User: The target is an HTH araC/xylS-type domain-containing protein from Pseudomonas aeruginosa.

Target sequence: MLVELAAYLGGADLRRARTPRAQRDLAHEARRLLEANLGEPPASLELARQLGVGETTLRRIFKNEFGRSMLQYVRDRRLEIGRQMVREGRWQIAQIAYRLGYSSPENFTHAYRARFGHPPGRE

Starting minibinder: PPPPTPEEAEAERLVRRIYALFDEIRAYYAAGDSLAAGAALDEANELSLALQELVESGGWSTPASQAALARVEAEFNRLMNEYWRRYLRPDR

Model: All structures and changes in binding discussed here come from computer prediction, with nothing measured in a laboratory.

User: What does D42Q do to the binder in the first step?

Model: The calculation strongly disfavors it. D42, in the binder's second helix, forms a salt bridge with the target's R75 and hydrogen bonds to its Q72. With glutamine there, the complex cannot be modelled reliably. Losing the negative charge beside R75 is a plausible cause. The starting design remains the parent.

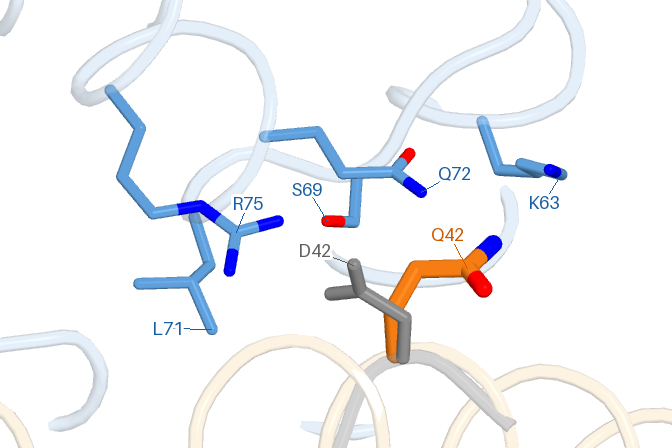
D42Q overlaid on the parent's pose near target Q72 and R75, with the old side chain gray, the new one orange and target residues blue. In every panel, a dashed line is a polar contact in that particular model; the text follows the consensus of the predictions, so the two can differ.

User: What about N45I, one turn along that helix?

Model: It is disfavored, and the parent stays. Binder N45 hydrogen bonds to the target's R59, which an isoleucine side chain cannot do. The variant's placement is uncertain, but a hydrocarbon seems a poor partner for the arginine's charged tip.

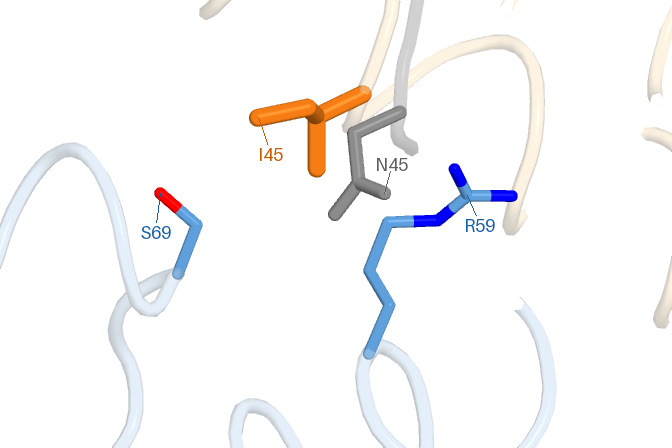
N45I with target R59 and S69.

User: And E46T+S48Y?

Model: This pair is heavily disfavored. In the parent's second helix, E46 forms a salt bridge with target K63, and S48 hydrogen bonds to target R59. Threonine removes the charge, while tyrosine puts a large ring in place of a small side chain. No dependable complex emerges, and either substitution could be responsible.

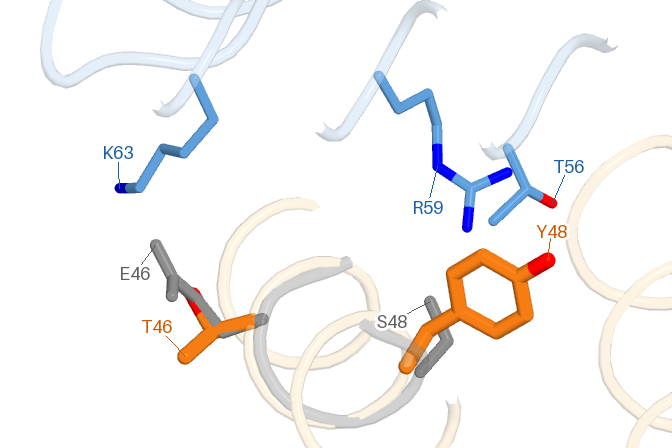
E46T+S48Y overlaid on the parent's pose beside target T56, R59 and K63.

User: How does D42M+N45L+N81D fare?

Model: The calculation comes down strongly against it. Methionine and leucine remove the polar groups that meet the target's R75, Q72 and R59. Binder N81, in the third helix, only grazes the target, and aspartate there would bring a negative charge near target E55. Without a trustworthy model of the complex, these effects cannot be separated.

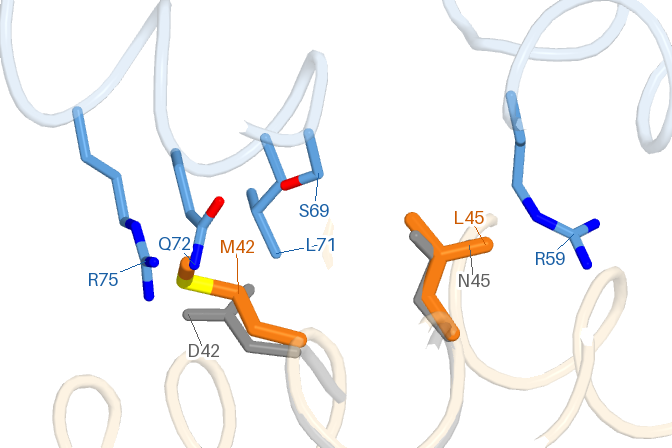
D42M+N45L overlaid on the parent's pose near target R59, Q72 and R75.

User: What happens with N45E?

Model: It is favored by the calculation and becomes the new parent. The asparagine's hydrogen bond to target R59 gives way to a salt bridge, and the longer glutamate also lies against that arginine. Matching the charge probably explains the gain, which comes despite binder S48 losing its bond to R59 and binder Y87 and L88 losing some contact with target R78.

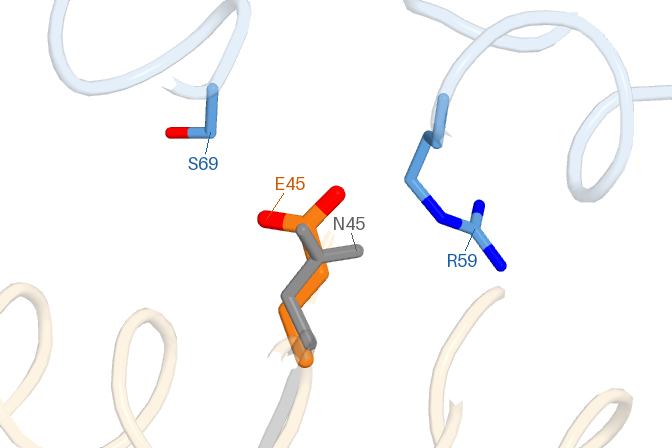
N45E with target R59 and S69.

User: What does M80F do on that parent?

Model: This substitution is disfavored and is not kept. M80, in the binder's third helix, rests against target L71. Phenylalanine keeps that contact and reaches the target's S44 and R59 too, so the contacts alone do not explain the result. Touching more of the target need not improve predicted binding.

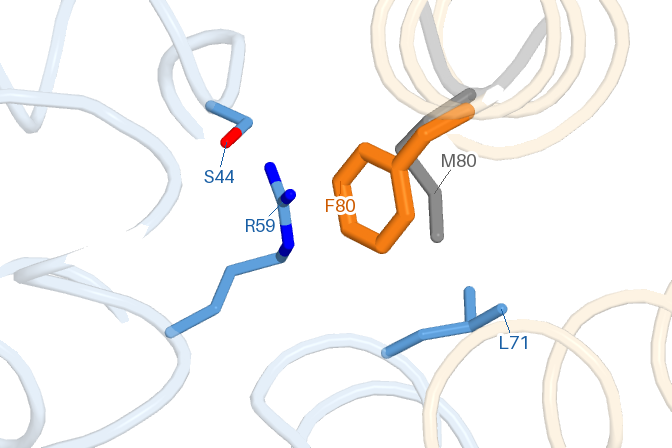
M80F among target S44, R59 and L71.

User: Next is E45Q+A74Q+N77Q.

Model: That combination is strongly disfavored. Binder Q45 still touches target R59 but cannot form the salt bridge. In the third helix, N77 hydrogen bonds to the target's E55 and R59, whereas the longer Q77 only brushes its L45 and E55. Position 74 makes no lasting contact either way. Binder E73 gains a salt bridge to R59 and a hydrogen bond to target T56, apparently too little to compensate.

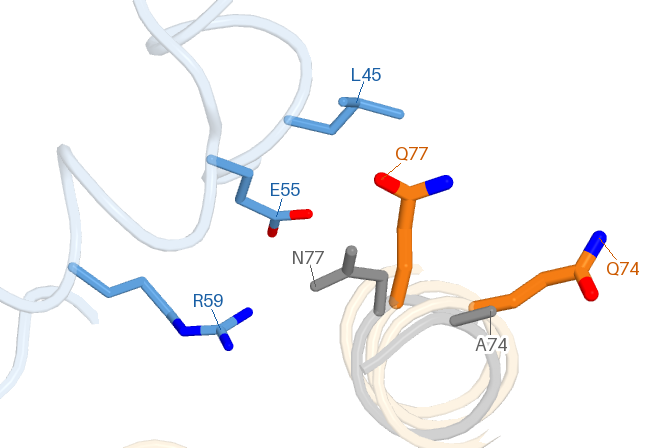
A74Q+N77Q with target L45, E55 and R59.

User: And A74Q alone?

Model: The calculation is essentially indifferent, so the parent stays. Neither alanine nor glutamine at this binder position holds a contact with the target. That suggests the previous loss came from E45Q, N77Q or both.

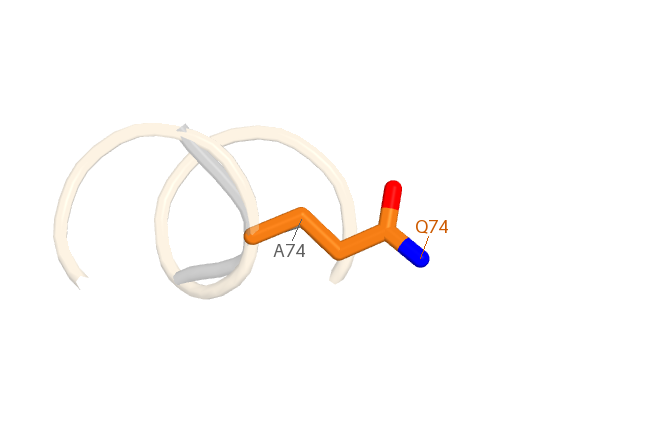
A74Q, with no target residue close enough to draw.

User: What about E45Q+L69Y?

Model: It is disfavored by a wide margin. Binder position 45 again trades its salt bridge for simple contact with target R59. In the third helix, L69 has no steady partner, and tyrosine only skims target T56. Two heavily disfavored variants now share E45Q, which points to the lost charge, although neither isolates it.

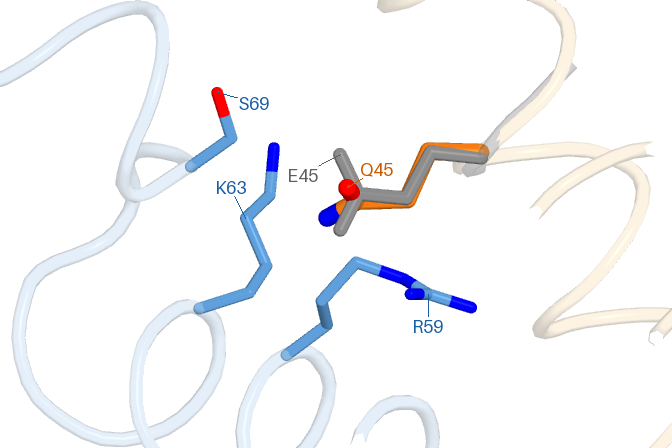
E45Q near target R59, K63 and S69.

User: How about D42V+R89Q?

Model: The calculation disfavors this step. Binder V42 touches the target's L71 and Q72 but gives up the salt bridge to R75. In the binder's tail, R89 pairs with the target's E40 and E46. Glutamine keeps a hydrogen bond to the backbone of target P41 but loses both salt bridges. Removing charge pairs at two sites probably costs more than the new contacts return, though each site's share is unknown.

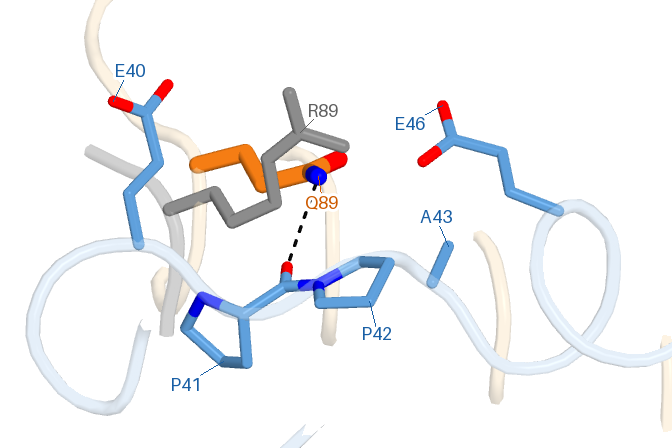
R89Q beside target E40, P41 and E46.

User: What comes of L49A+L88R?

Model: It is sharply disfavored. Binder L49, in the second helix, lies against target R60, and alanine has much less reach. Binder L88, at the end of the third helix, nestles against the target's P41 and V74, with its backbone bonded to R78. Arginine would put a positive charge by that nonpolar patch and near R78. Either could hurt, but the variant has no reliable placement to inspect.

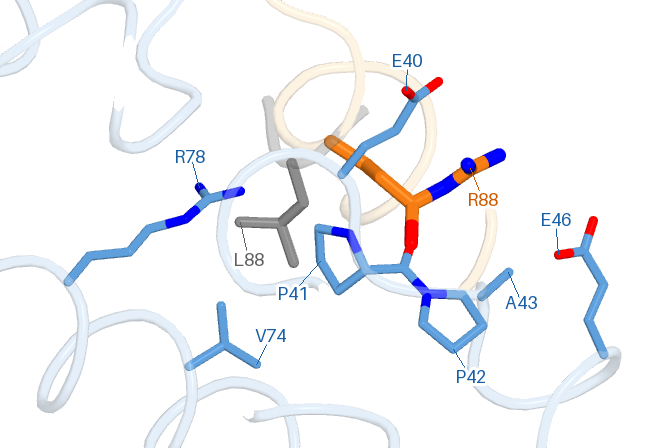
L88R near target P41, V74 and R78.

User: And Y87F+L88P?

Model: These substitutions are also strongly disfavored, leaving no credible model of the complex. Binder Y87 only lightly meets the target's R78 and G101, and phenylalanine removes just its hydroxyl. Proline replaces the leucine that meets target P41 and V74 and may distort the helix end. It is the likelier cause, but that is an inference.

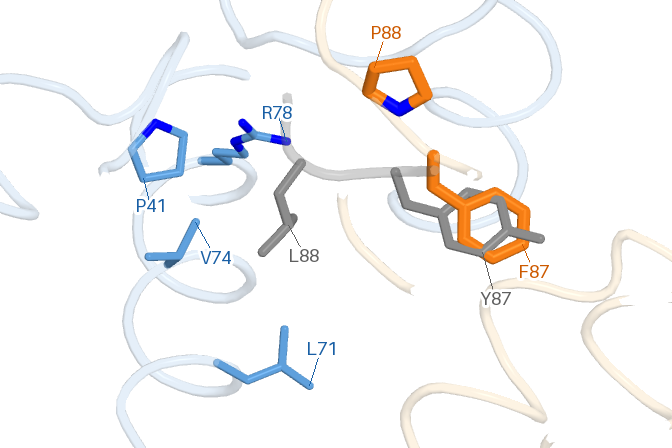
Y87F+L88P overlaid on the parent's pose near target P41, V74 and R78.

User: What does L49F+L69Y+M80H do?

Model: The calculation favors it, and all three substitutions join the parent. Binder F49 lies against target R59 as well as R60, and an aromatic face suits arginine's flat, charged group. Binder H80 keeps the contact with target L71 and adds R59, while Y69 only skims target T56. Elsewhere, binder D42 and E73 gain hydrogen bonds to target S69 and T56, respectively.

No single substitution can take the credit. Phenylalanine at 80 also reaches R59 and is disfavored, so that contact alone is an unlikely explanation.

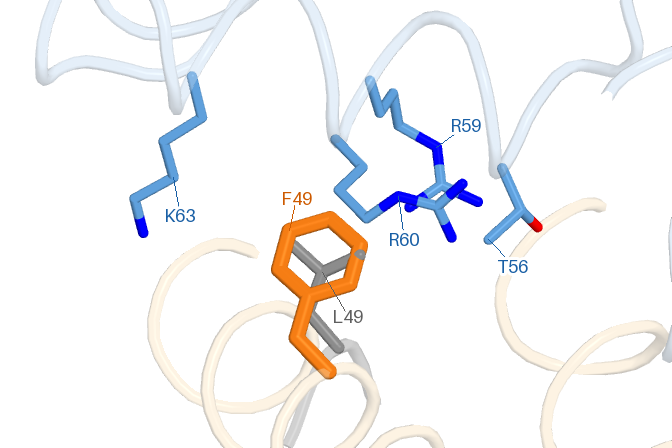
L49F with target T56, R59, R60 and K63.

User: What about A70I+E73D, both in the third helix?

Model: This pair is favored too, and is carried forward. Binder A70 has no steady contact, whereas isoleucine reaches E4 and Y8 in the target's first helix. Binder D73 keeps the hydrogen bond to target T56, adds one to Y8 and forms a salt bridge with R59. The binder's V55 and Q66 also engage the target's N-terminal residues. A few contacts disappear, including binder Q52's bond to target R60, but the broader interface probably outweighs them. The two substitutions are not assessed separately.

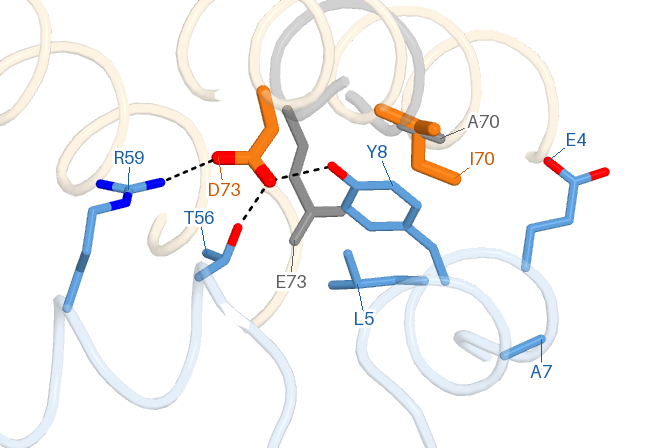
A70I+E73D with target E4, Y8, T56 and R59.

User: How does E45Q+E56K+N77Q compare with this parent?

Model: It comes out about level and is not adopted. Binder Q45 loses the salt bridge to target R59. Binder K56, in the second helix, still touches target L5 but replaces a salt bridge to R60 with a nearby like charge. Binder Q77 stops bonding to R59, yet hydrogen bonds to the target's Y8 and T56, including the T56 backbone. Those bonds, and D73's pairing with R59, may cushion the losses. E45 is therefore not indispensable in every setting.

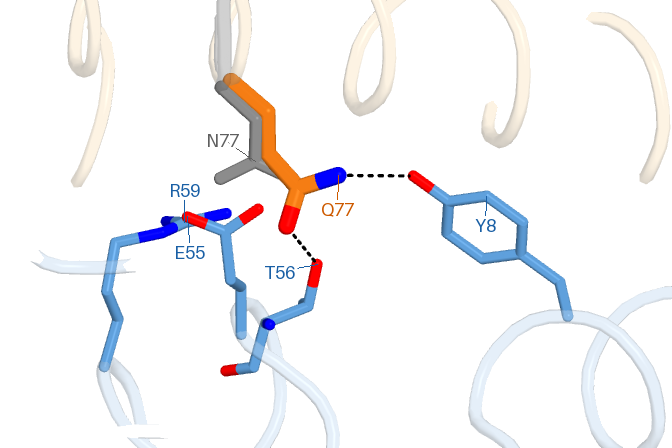
N77Q with target Y8, E55, T56 and R59.

User: And E45Q+S48T+N77Q?

Model: Here the calculation is strongly unfavorable. Binder Q45 and Q77 behave much as in the previous step, except that Q77 lacks the bond to the backbone of target T56. Neither serine nor threonine at binder position 48 has a steady target contact. This variant differs from the previous one only in having T48 and retaining E56, and the contacts do not clearly account for so large a gap.

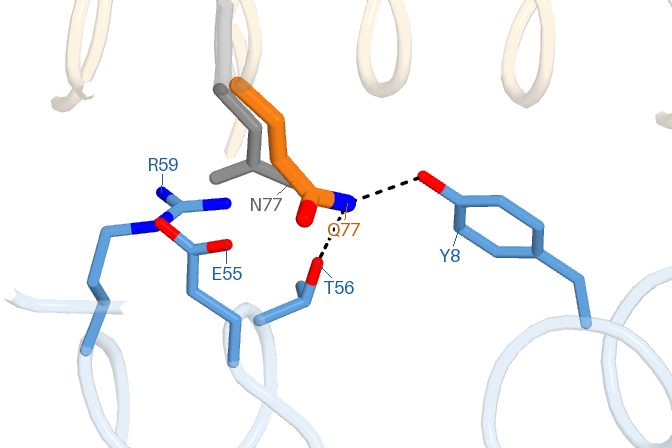
N77Q beside target Y8, E55, T56 and R59.

User: What about E56K+Q66V+A74Q?

Model: It is neither favored nor disfavored, and the parent stands. Binder K56 again places a positive charge near target R60. In the third helix, Q66 hydrogen bonds to the backbone of the target's M1, E4 and L5, while valine offers only nonpolar contact with M1 and L5. Binder Q74 leans against target Y8, replacing a backbone hydrogen bond. These positions may be tolerant, or their effects may cancel.

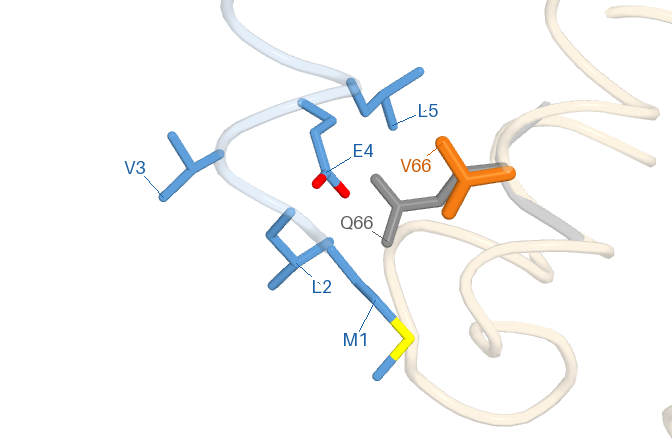
Q66V beside target residues M1 through L5.

User: Which design is best overall, and what does this target want from a binder?

Model: The best carries N45E+L49F+L69Y+A70I+E73D+M80H. The calculation strongly favors it over the start and models its interface with confidence.

Final sequence: PPPPTPEEAEAERLVRRIYALFDEIRAYYAAGDSLAAGAALDEAEELSFALQELVESGGWSTPASQAAYIRVDAEFNRLHNEYWRRYLRPDR

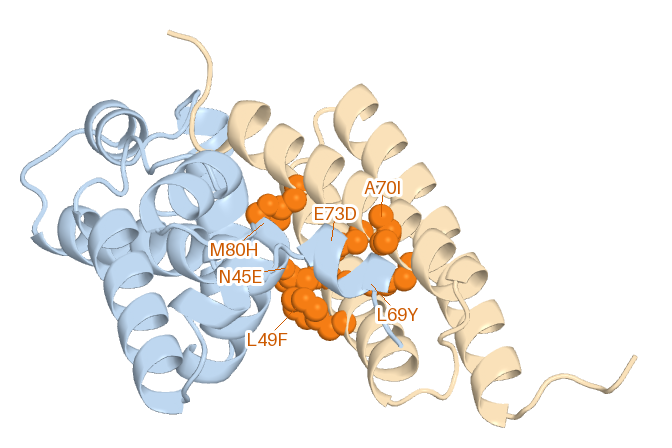
The final complex, with the target pale blue, the binder pale orange and side chains that differ from the start as orange spheres.

The predictions favor acidic side chains facing the target's basic residues: binder D42 at R75, E45 and D73 at R59, and E46 at K63. The clearest evidence is at 42 and 45, where single substitutions are assessed. Binder N77 adds hydrogen bonds to target T56 and R59, and binder R89 meets the target's loop from E40 to P42.

They also favor fitted nonpolar contact around these charges. Binder F49 covers the target's R59, R60 and K63, while I70 and Y69 extend the interface onto its first helix, though all three arrive in combinations. Binder W84 sits among target residues including L34, P41, L71 and V74, with Y83 and L88 alongside, and binder L35 meets target H110 and A111. The roles of W84, Y83 and L35 rest on modelled contacts alone.

The predictions argue against removing the charge at binder position 42, placing a hydrophobic residue at 45, or using phenylalanine at 80. Glutamine at 45 or 77 is risky, as are combinations that shrink 49 or put arginine or proline at 88. Position 74 accepts glutamine, and 56 and 66 appear flexible in the combinations assessed, with no predicted gain.